Reading an antibody interface on a glutaredoxin domain

Our starting design is an antibody Fv that sits against a glutaredoxin domain-containing protein from Peptoniphilus, gripping it with loops from both chains. All the structures and binding effects here are predicted by computation, and none is measured.

The target sequence: MIKLFISSLCPDCPAALDYVKKHGIKVQIIDITSSMKALKFYLKYRDRHPYFKSIKREGKVGVPLFMIDNGRRFYTLEEFSRL

The starting design: VH: EVQLVESGGGLVQPGGSLRLSCAASGFTLSDYDIHWVRQAPGKGLEWVASIERIFNNTYYADSVKGRFTISADTSKNTAYLQMNSLRAEDTAVYYCARELFVRGRFLLTLDYWGQGTLVTVSS VL: DIQMTQSPSSLSASVGDRVTITCRASQSIYKLLAWYQQKPGKAPKLLIYSASTLQSGVPSRFSGSRSGTDFTLTISSLQPEDFATYYCQQSYDTPSTFGQGTKVEIK

Numbering runs sequentially along each chain, and binder residues are called heavy or light. Heavy Ile54 and Phe55 lie against the target's Lys44, Tyr45 and Arg48 to Pro50. Heavy Asp33 and Glu99 form salt bridges with target Arg72, and heavy Arg105 forms one with target Glu79. The light chain covers the target's Ile2, Ile68, Phe80 and Leu83 and hydrogen bonds to its Asp69, Arg72 and Arg73. Each mutant is compared with the current lead, initially this design.

Heavy Tyr59 rests on target Asn70, and light Tyr30 on target Ile2, Phe80 and Leu83. Do heavy Y59H and light Y30H together hurt or help predicted binding? They hurt badly, and no reliable pose emerges. Histidine may be too polar for the hydrophobic patch under light 30, though either mutation could be responsible.

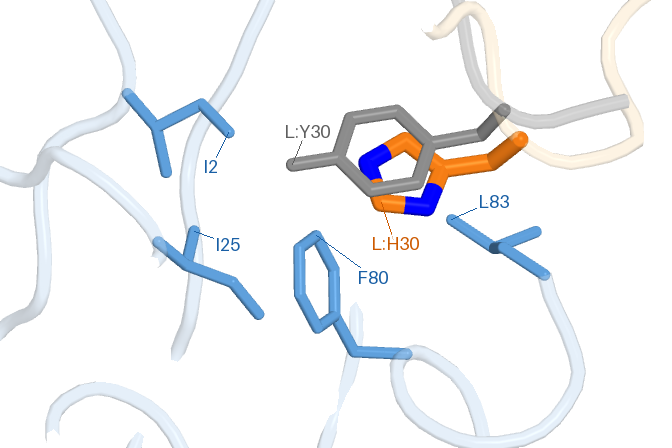
Light Y30H by target Ile2, Ile25, Phe80 and Leu83, with the old side chain gray, the new one orange and target residues blue. Only one of the repeated predictions is pictured each time, with dashes for its possible hydrogen bonds; the description keeps to bonds found in a majority of the models.

Light Thr94 hydrogen bonds to target Asp69 and Arg72. Does light T94Y, paired with heavy Y59S beside target Asn70, make a better or a worse binder? A far worse one, the prediction says, with no trustworthy pose. A bulky ring may not fit threonine's polar niche, but the pairing leaves that open.

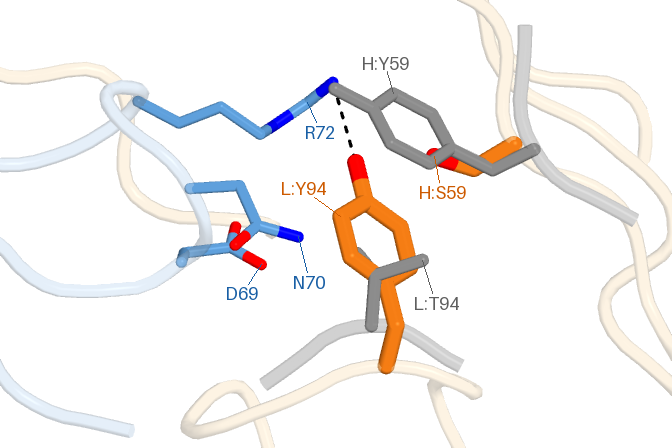
Light T94Y and heavy Y59S near target Asp69, Asn70 and Arg72.

Light Leu32, in CDR-L1, leans on target Leu83. Does light L32Y leave predicted binding unchanged? No, it falls steeply, and the complex cannot be modelled with confidence. This lone mutation suggests that the site suits a moderate aliphatic side chain better than a large ring with a hydroxyl.

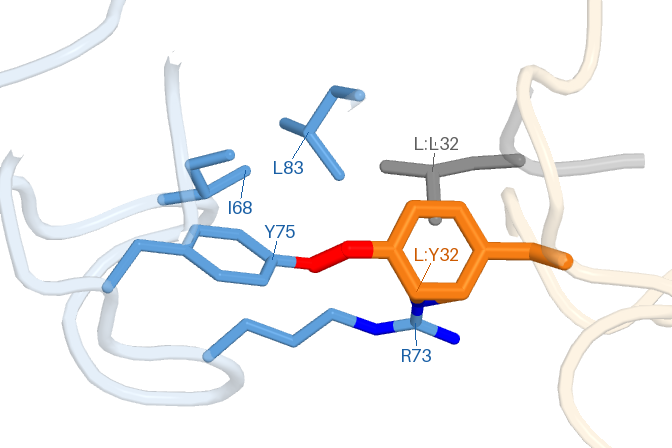
Light L32Y among target Ile68, Arg73, Tyr75 and Leu83.

Heavy Leu107, in CDR-H3, only grazes target Arg73. Suppose we order heavy L107R with heavy Y59D, again replacing the tyrosine on target Asn70. Should we expect better or worse binding? Much worse, and the placement is uncertain. Two new charges arrive at the interface together, and we cannot separate their effects.

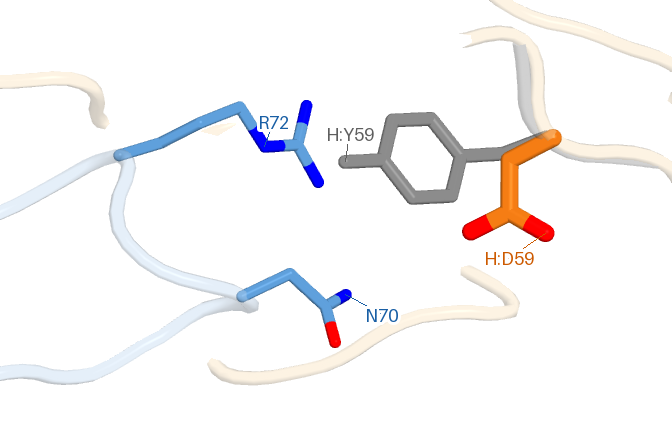
Heavy Y59D near target Asn70 and Arg72, with the mutant laid onto the earlier pose.

Light Tyr92 contacts target Ile68 and bonds through its backbone to target Arg73, while light Tyr30 covers target Ile2, Phe80 and Leu83. If light Y30F and Y92F were the only differences, would predicted binding stay the same? No, it rises greatly, and this becomes the current lead. Both rings keep their contacts and light Phe92 adds target Ile2, although heavy Phe101 leaves target Pro50. Removing hydroxyls probably makes the rings cheaper to bury on this oily surface, but the credit belongs to the pair.

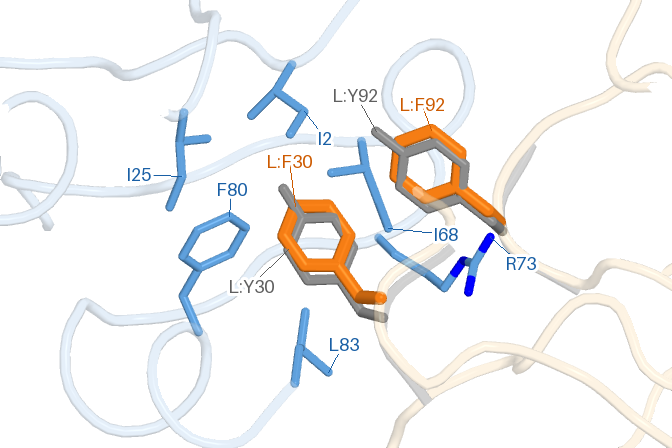
Light Y30F and Y92F with target Ile2, Ile25, Ile68, Arg73, Phe80 and Leu83.

Heavy Ile54, in CDR-H2, lies on target His49 and Pro50 and makes a backbone hydrogen bond to target Arg48. Is heavy I54P a stronger binder, a weaker one, or no change? Far weaker in the prediction, without a dependable pose. Proline lacks an amide hydrogen and restricts the backbone, so it may disrupt that bond or the loop's shape.

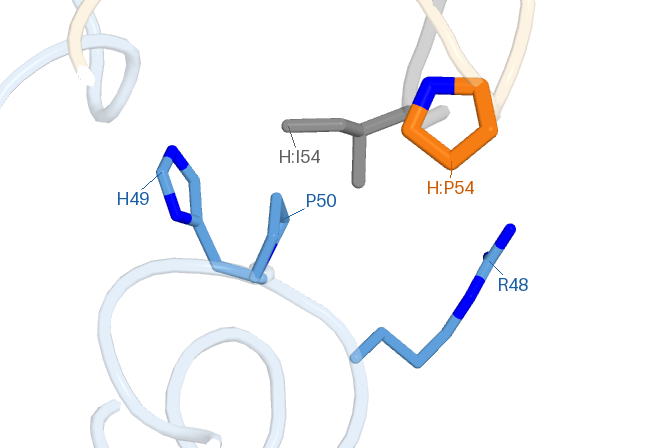
Heavy I54P by target Arg48, His49 and Pro50, with the mutant laid onto the earlier pose.

In the current lead, heavy Tyr59 touches target Asn70 and Arg72, and light Phe30 covers target Ile2, Phe80 and Leu83. Do heavy Y59E and light F30I hurt or help? They are predicted to hurt severely, leaving no credible pose. Isoleucine is hydrophobic too, but may lack the ring's reach; this mutant alone cannot tell us.

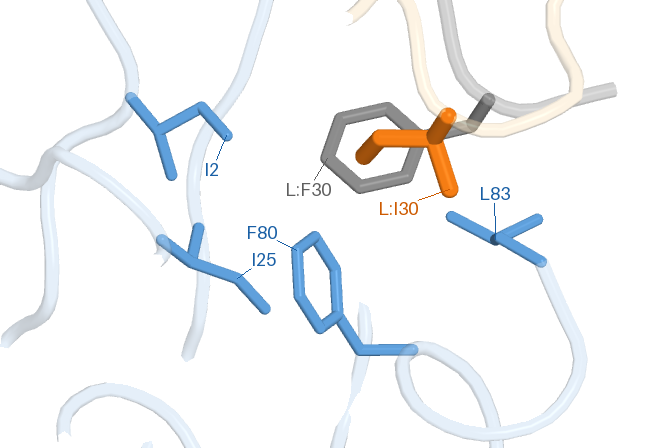
Light F30I beside target Ile2, Ile25, Phe80 and Leu83.

Does heavy Y59E by itself, replacing that ring on target Asn70 and Arg72, give a better or a worse binder? Neither; predicted binding stays comparable, and the lead stands. The glutamate merely brushes Asn70, so the tyrosine's packing seems dispensable. That points to light F30I in the previous mutant and casts suspicion on the partners of the earlier heavy 59 mutations.

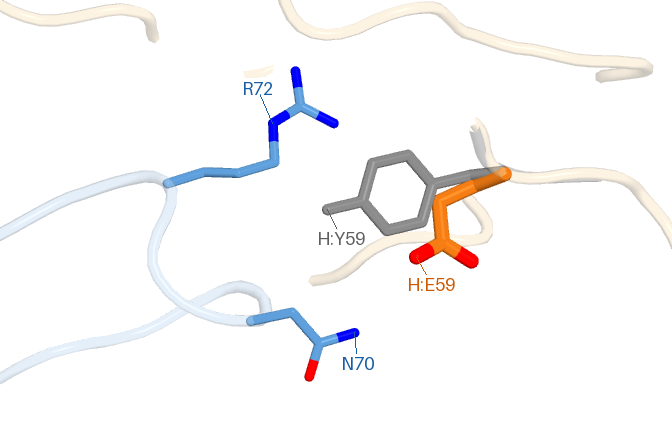
Heavy Y59E near target Asn70 and Arg72.

Heavy Phe106, in CDR-H3, hardly reaches target Arg73. Does heavy F106Y leave predicted binding unchanged? No, it goes up, and the mutation joins the lead. The tyrosine makes just as little contact, but elsewhere light Arg66 gains a hydrogen bond to the backbone of target Leu83. The benefit may be indirect, since local contacts do not explain it.

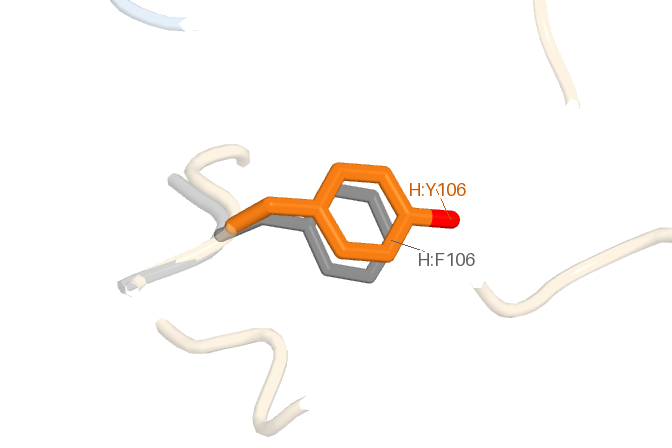
Heavy F106Y, with no target residue close enough to draw.

Heavy Phe55 sits on target Lys44, Tyr45 and Arg48, and light Thr94 now bonds to target Asp69 and Asn70. Would a mutant with heavy F55Q and light T94R be expected to bind better or worse? Much worse. Heavy Gln55 only skims target Arg48 and His49, and heavy Ile54 loses its backbone bond. Light Arg94 gains a salt bridge to target Asp69 but sits near the positive target Arg72, which also gains a bridge from heavy Glu52. Lost packing and repulsion plausibly outweigh the new bridges.

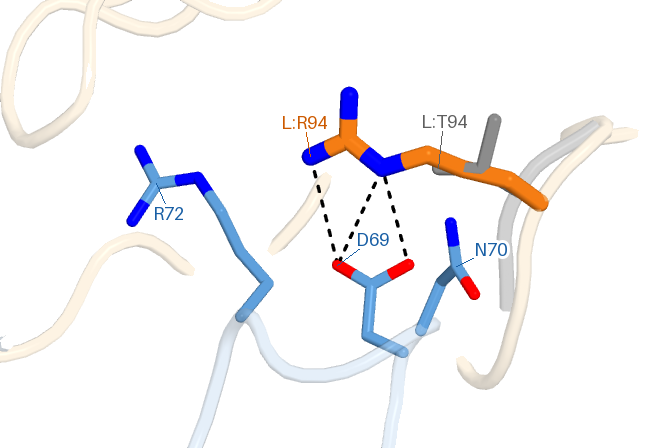
Light T94R with target Asp69, Asn70 and Arg72.

Heavy Glu52 rests against target Arg72. Heavy Arg105 contacts target Arg73 and Tyr75, bonds to the Phe74 backbone and pairs with Glu79. With heavy E52R and R105L, would predicted binding remain the same? No, it decreases. The pose shifts, and heavy Asp33 trades target Arg72 for Arg73. Heavy Arg52 bonds to the target's Arg72 backbone but faces the like charge of Arg73, while heavy Leu105 packs against target Tyr75, Glu79 and Arg82 without the polar bonds. Poorer charge matching is a likely cause.

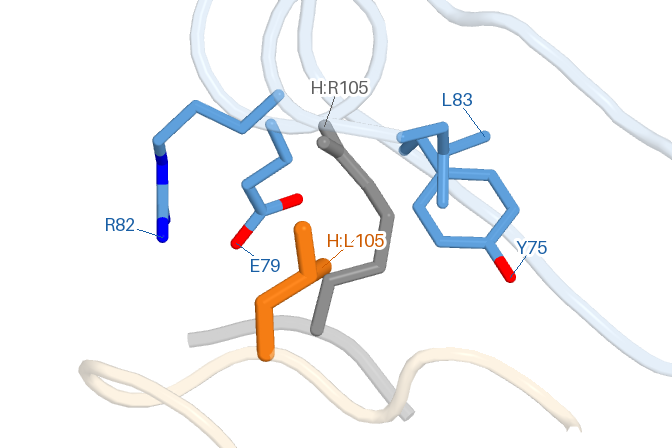
Heavy R105L near target Tyr75, Glu79, Arg82 and Leu83, with the old binder laid onto the new pose.

Light Phe92, in CDR-L3, covers target Ile2 and Ile68 and bonds through its backbone to target Arg73. Where does light F92N belong: stronger, weaker or unchanged? Far weaker by prediction, with no convincing pose. Asparagine could in principle keep the backbone bond, so the hydrophobic ring is probably what is missed.

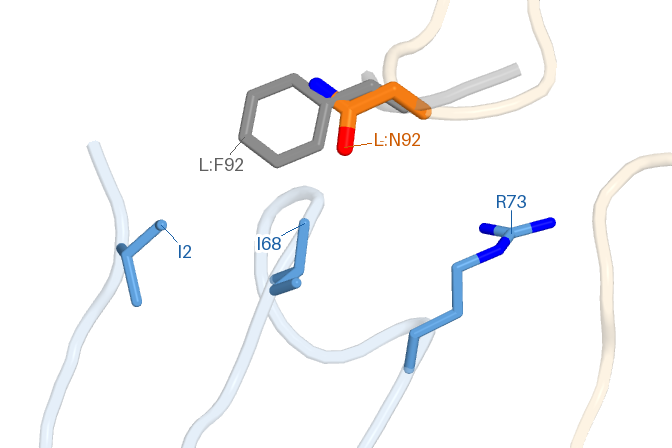
Light F92N beside target Ile2, Ile68 and Arg73.

Heavy Leu107 is at the edge of target Arg73, and light Phe30 spans target Ile2, Phe80 and Leu83. Do heavy L107S and light F30P hurt or help? They hurt predicted binding greatly. Heavy Ser107 gains a backbone bond to target Arg73 as heavy Arg105 loses its packing there, and light Pro30 retains only target Leu83. Uncovering the hydrophobic patch is the likelier cost.

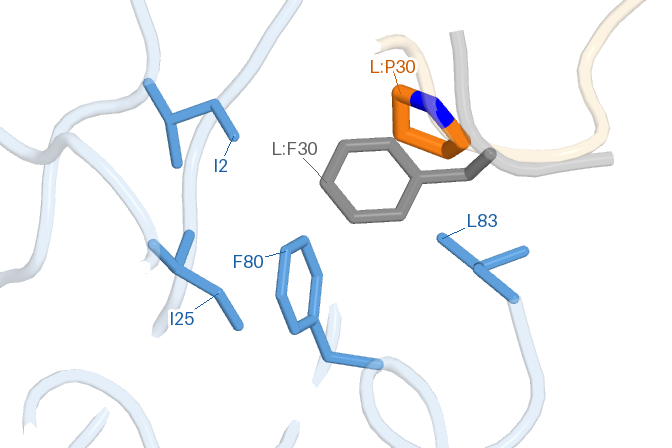
Light F30P by target Ile2, Ile25, Phe80 and Leu83.

Heavy Glu99 pairs with target Arg72, while heavy Leu108 lightly touches target Asp69, Arg72 and Arg73. Do heavy E99W and L108Y make a better or a worse binder? A much worse one, as modelled. Heavy Tyr108 settles on target Arg73 and Tyr75, but heavy Trp99 scarcely meets Arg73, and heavy Asp33 also loses its salt bridge. New packing apparently cannot repay the loss of both bridges to target Arg72.

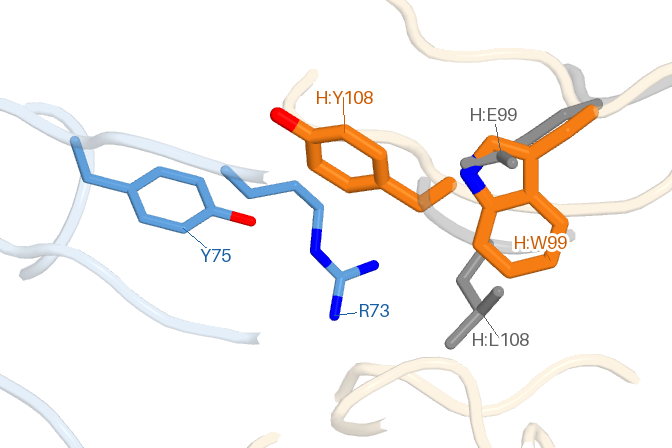
Heavy L108Y and E99W near target Arg73 and Tyr75, with the old binder laid onto the new pose.

In the current lead, light Leu32 loosely borders target Ile68, Arg73, Tyr75 and Leu83, and heavy Leu107 grazes target Arg73. Do heavy L107F and light L32N leave predicted binding unchanged? No, it drops sharply, and the pose is unresolved. Light 32 may need a nonpolar side chain of leucine's size, as L32Y suggested, though the heavy mutation could contribute.

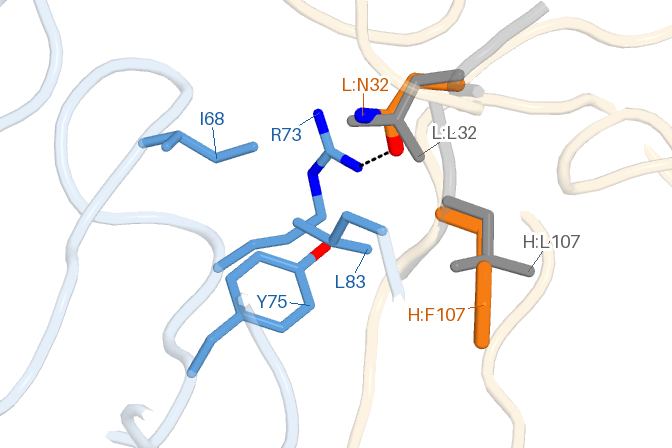
Light L32N and heavy L107F with target Ile68, Arg73, Tyr75 and Leu83.

Suppose we order heavy L107D, at that slight contact with target Arg73, with light T94Q, replacing the threonine bonded to target Asp69 and Asn70. Is the prediction better or worse? Far worse. Heavy Asp107 forms no salt bridge, and heavy Arg105 slips off target Arg73. Light Gln94 keeps a bond to target Asp69 but loses the backbone bonds, perhaps because a longer side chain displaces the loop. Either mutation could be at fault.

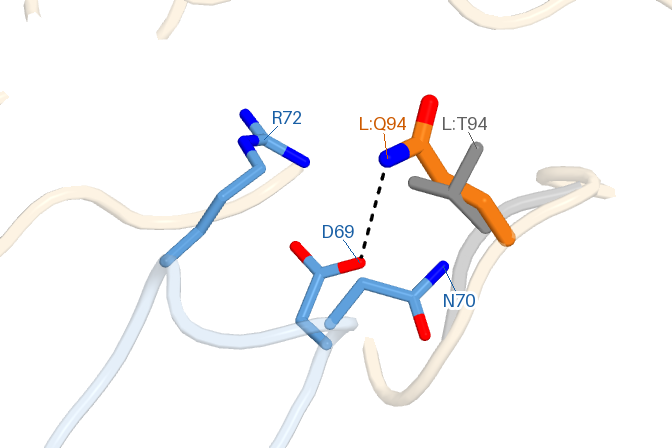
Light T94Q near target Asp69, Asn70 and Arg72.

Light Lys31 lies against target Leu83, and light Ser96 has no steady target contact. With light K31I and S96T, would predicted binding remain the same? No, it increases, and both enter the lead. Light Ile31 still contacts target Leu83, and light Thr96 still has no steady partner. Isoleucine may suit a leucine neighbor better than lysine does, but the contacts do not settle which mutation helps.

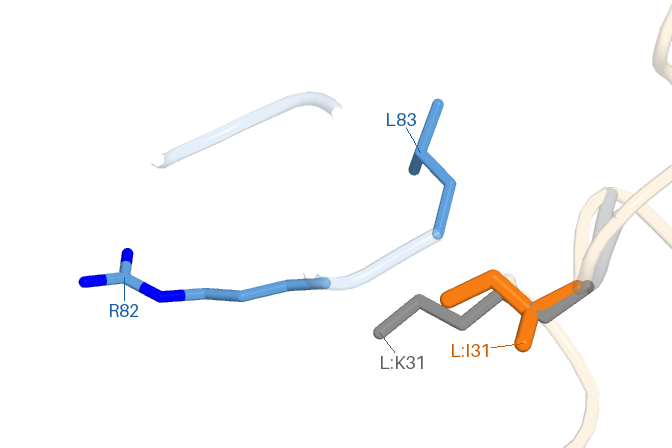
Light K31I beside target Arg82 and Leu83.

That mutant is the best overall, carrying heavy F106Y and light Y30F, K31I, Y92F and S96T. It is predicted to bind far better than the start, with a confidently modelled interface.

The final design: VH: EVQLVESGGGLVQPGGSLRLSCAASGFTLSDYDIHWVRQAPGKGLEWVASIERIFNNTYYADSVKGRFTISADTSKNTAYLQMNSLRAEDTAVYYCARELFVRGRYLLTLDYWGQGTLVTVSS VL: DIQMTQSPSSLSASVGDRVTITCRASQSIFILLAWYQQKPGKAPKLLIYSASTLQSGVPSRFSGSRSGTDFTLTISSLQPEDFATYYCQQSFDTPTTFGQGTKVEIK

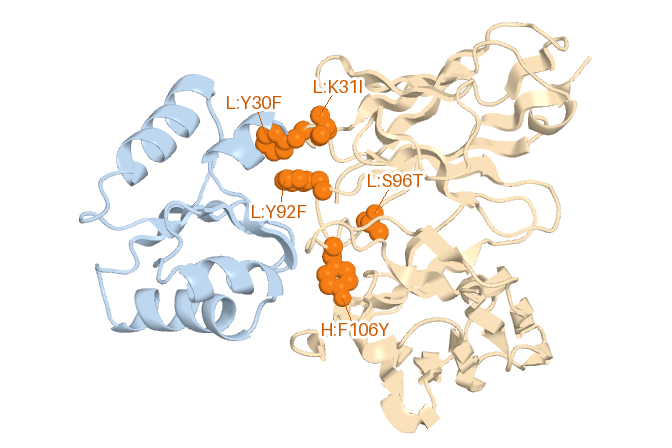
The final complex, with the target pale blue, the binder pale orange and side chains that differ from the start as orange spheres.

So what does this target want? The predictions favor phenylalanines at light 30 and 92 over the target's hydrophobic Ile2, Ile25, Ile68, Phe80 and Leu83, with aliphatic residues at light 31 and 32 alongside. They favor keeping heavy Ile54 and Phe55 against the target's Lys44 to Pro50 region, acidic heavy Asp33 and Glu99 on target Arg72, heavy Arg105 on target Glu79, and compact, polar light Thr94 at target Asp69. Tyrosine is preferred at heavy 106 for unclear reasons, and heavy 59 tolerates glutamate.

They disfavor smaller or polar replacements for the light chain's two interface phenylalanines, tyrosine at light 32 and proline at heavy 54. With less certainty, because those mutations came in pairs, they also argue against placing new positive charges near target Arg72 and Arg73, trading salt bridges for bulk, or replacing heavy Leu107.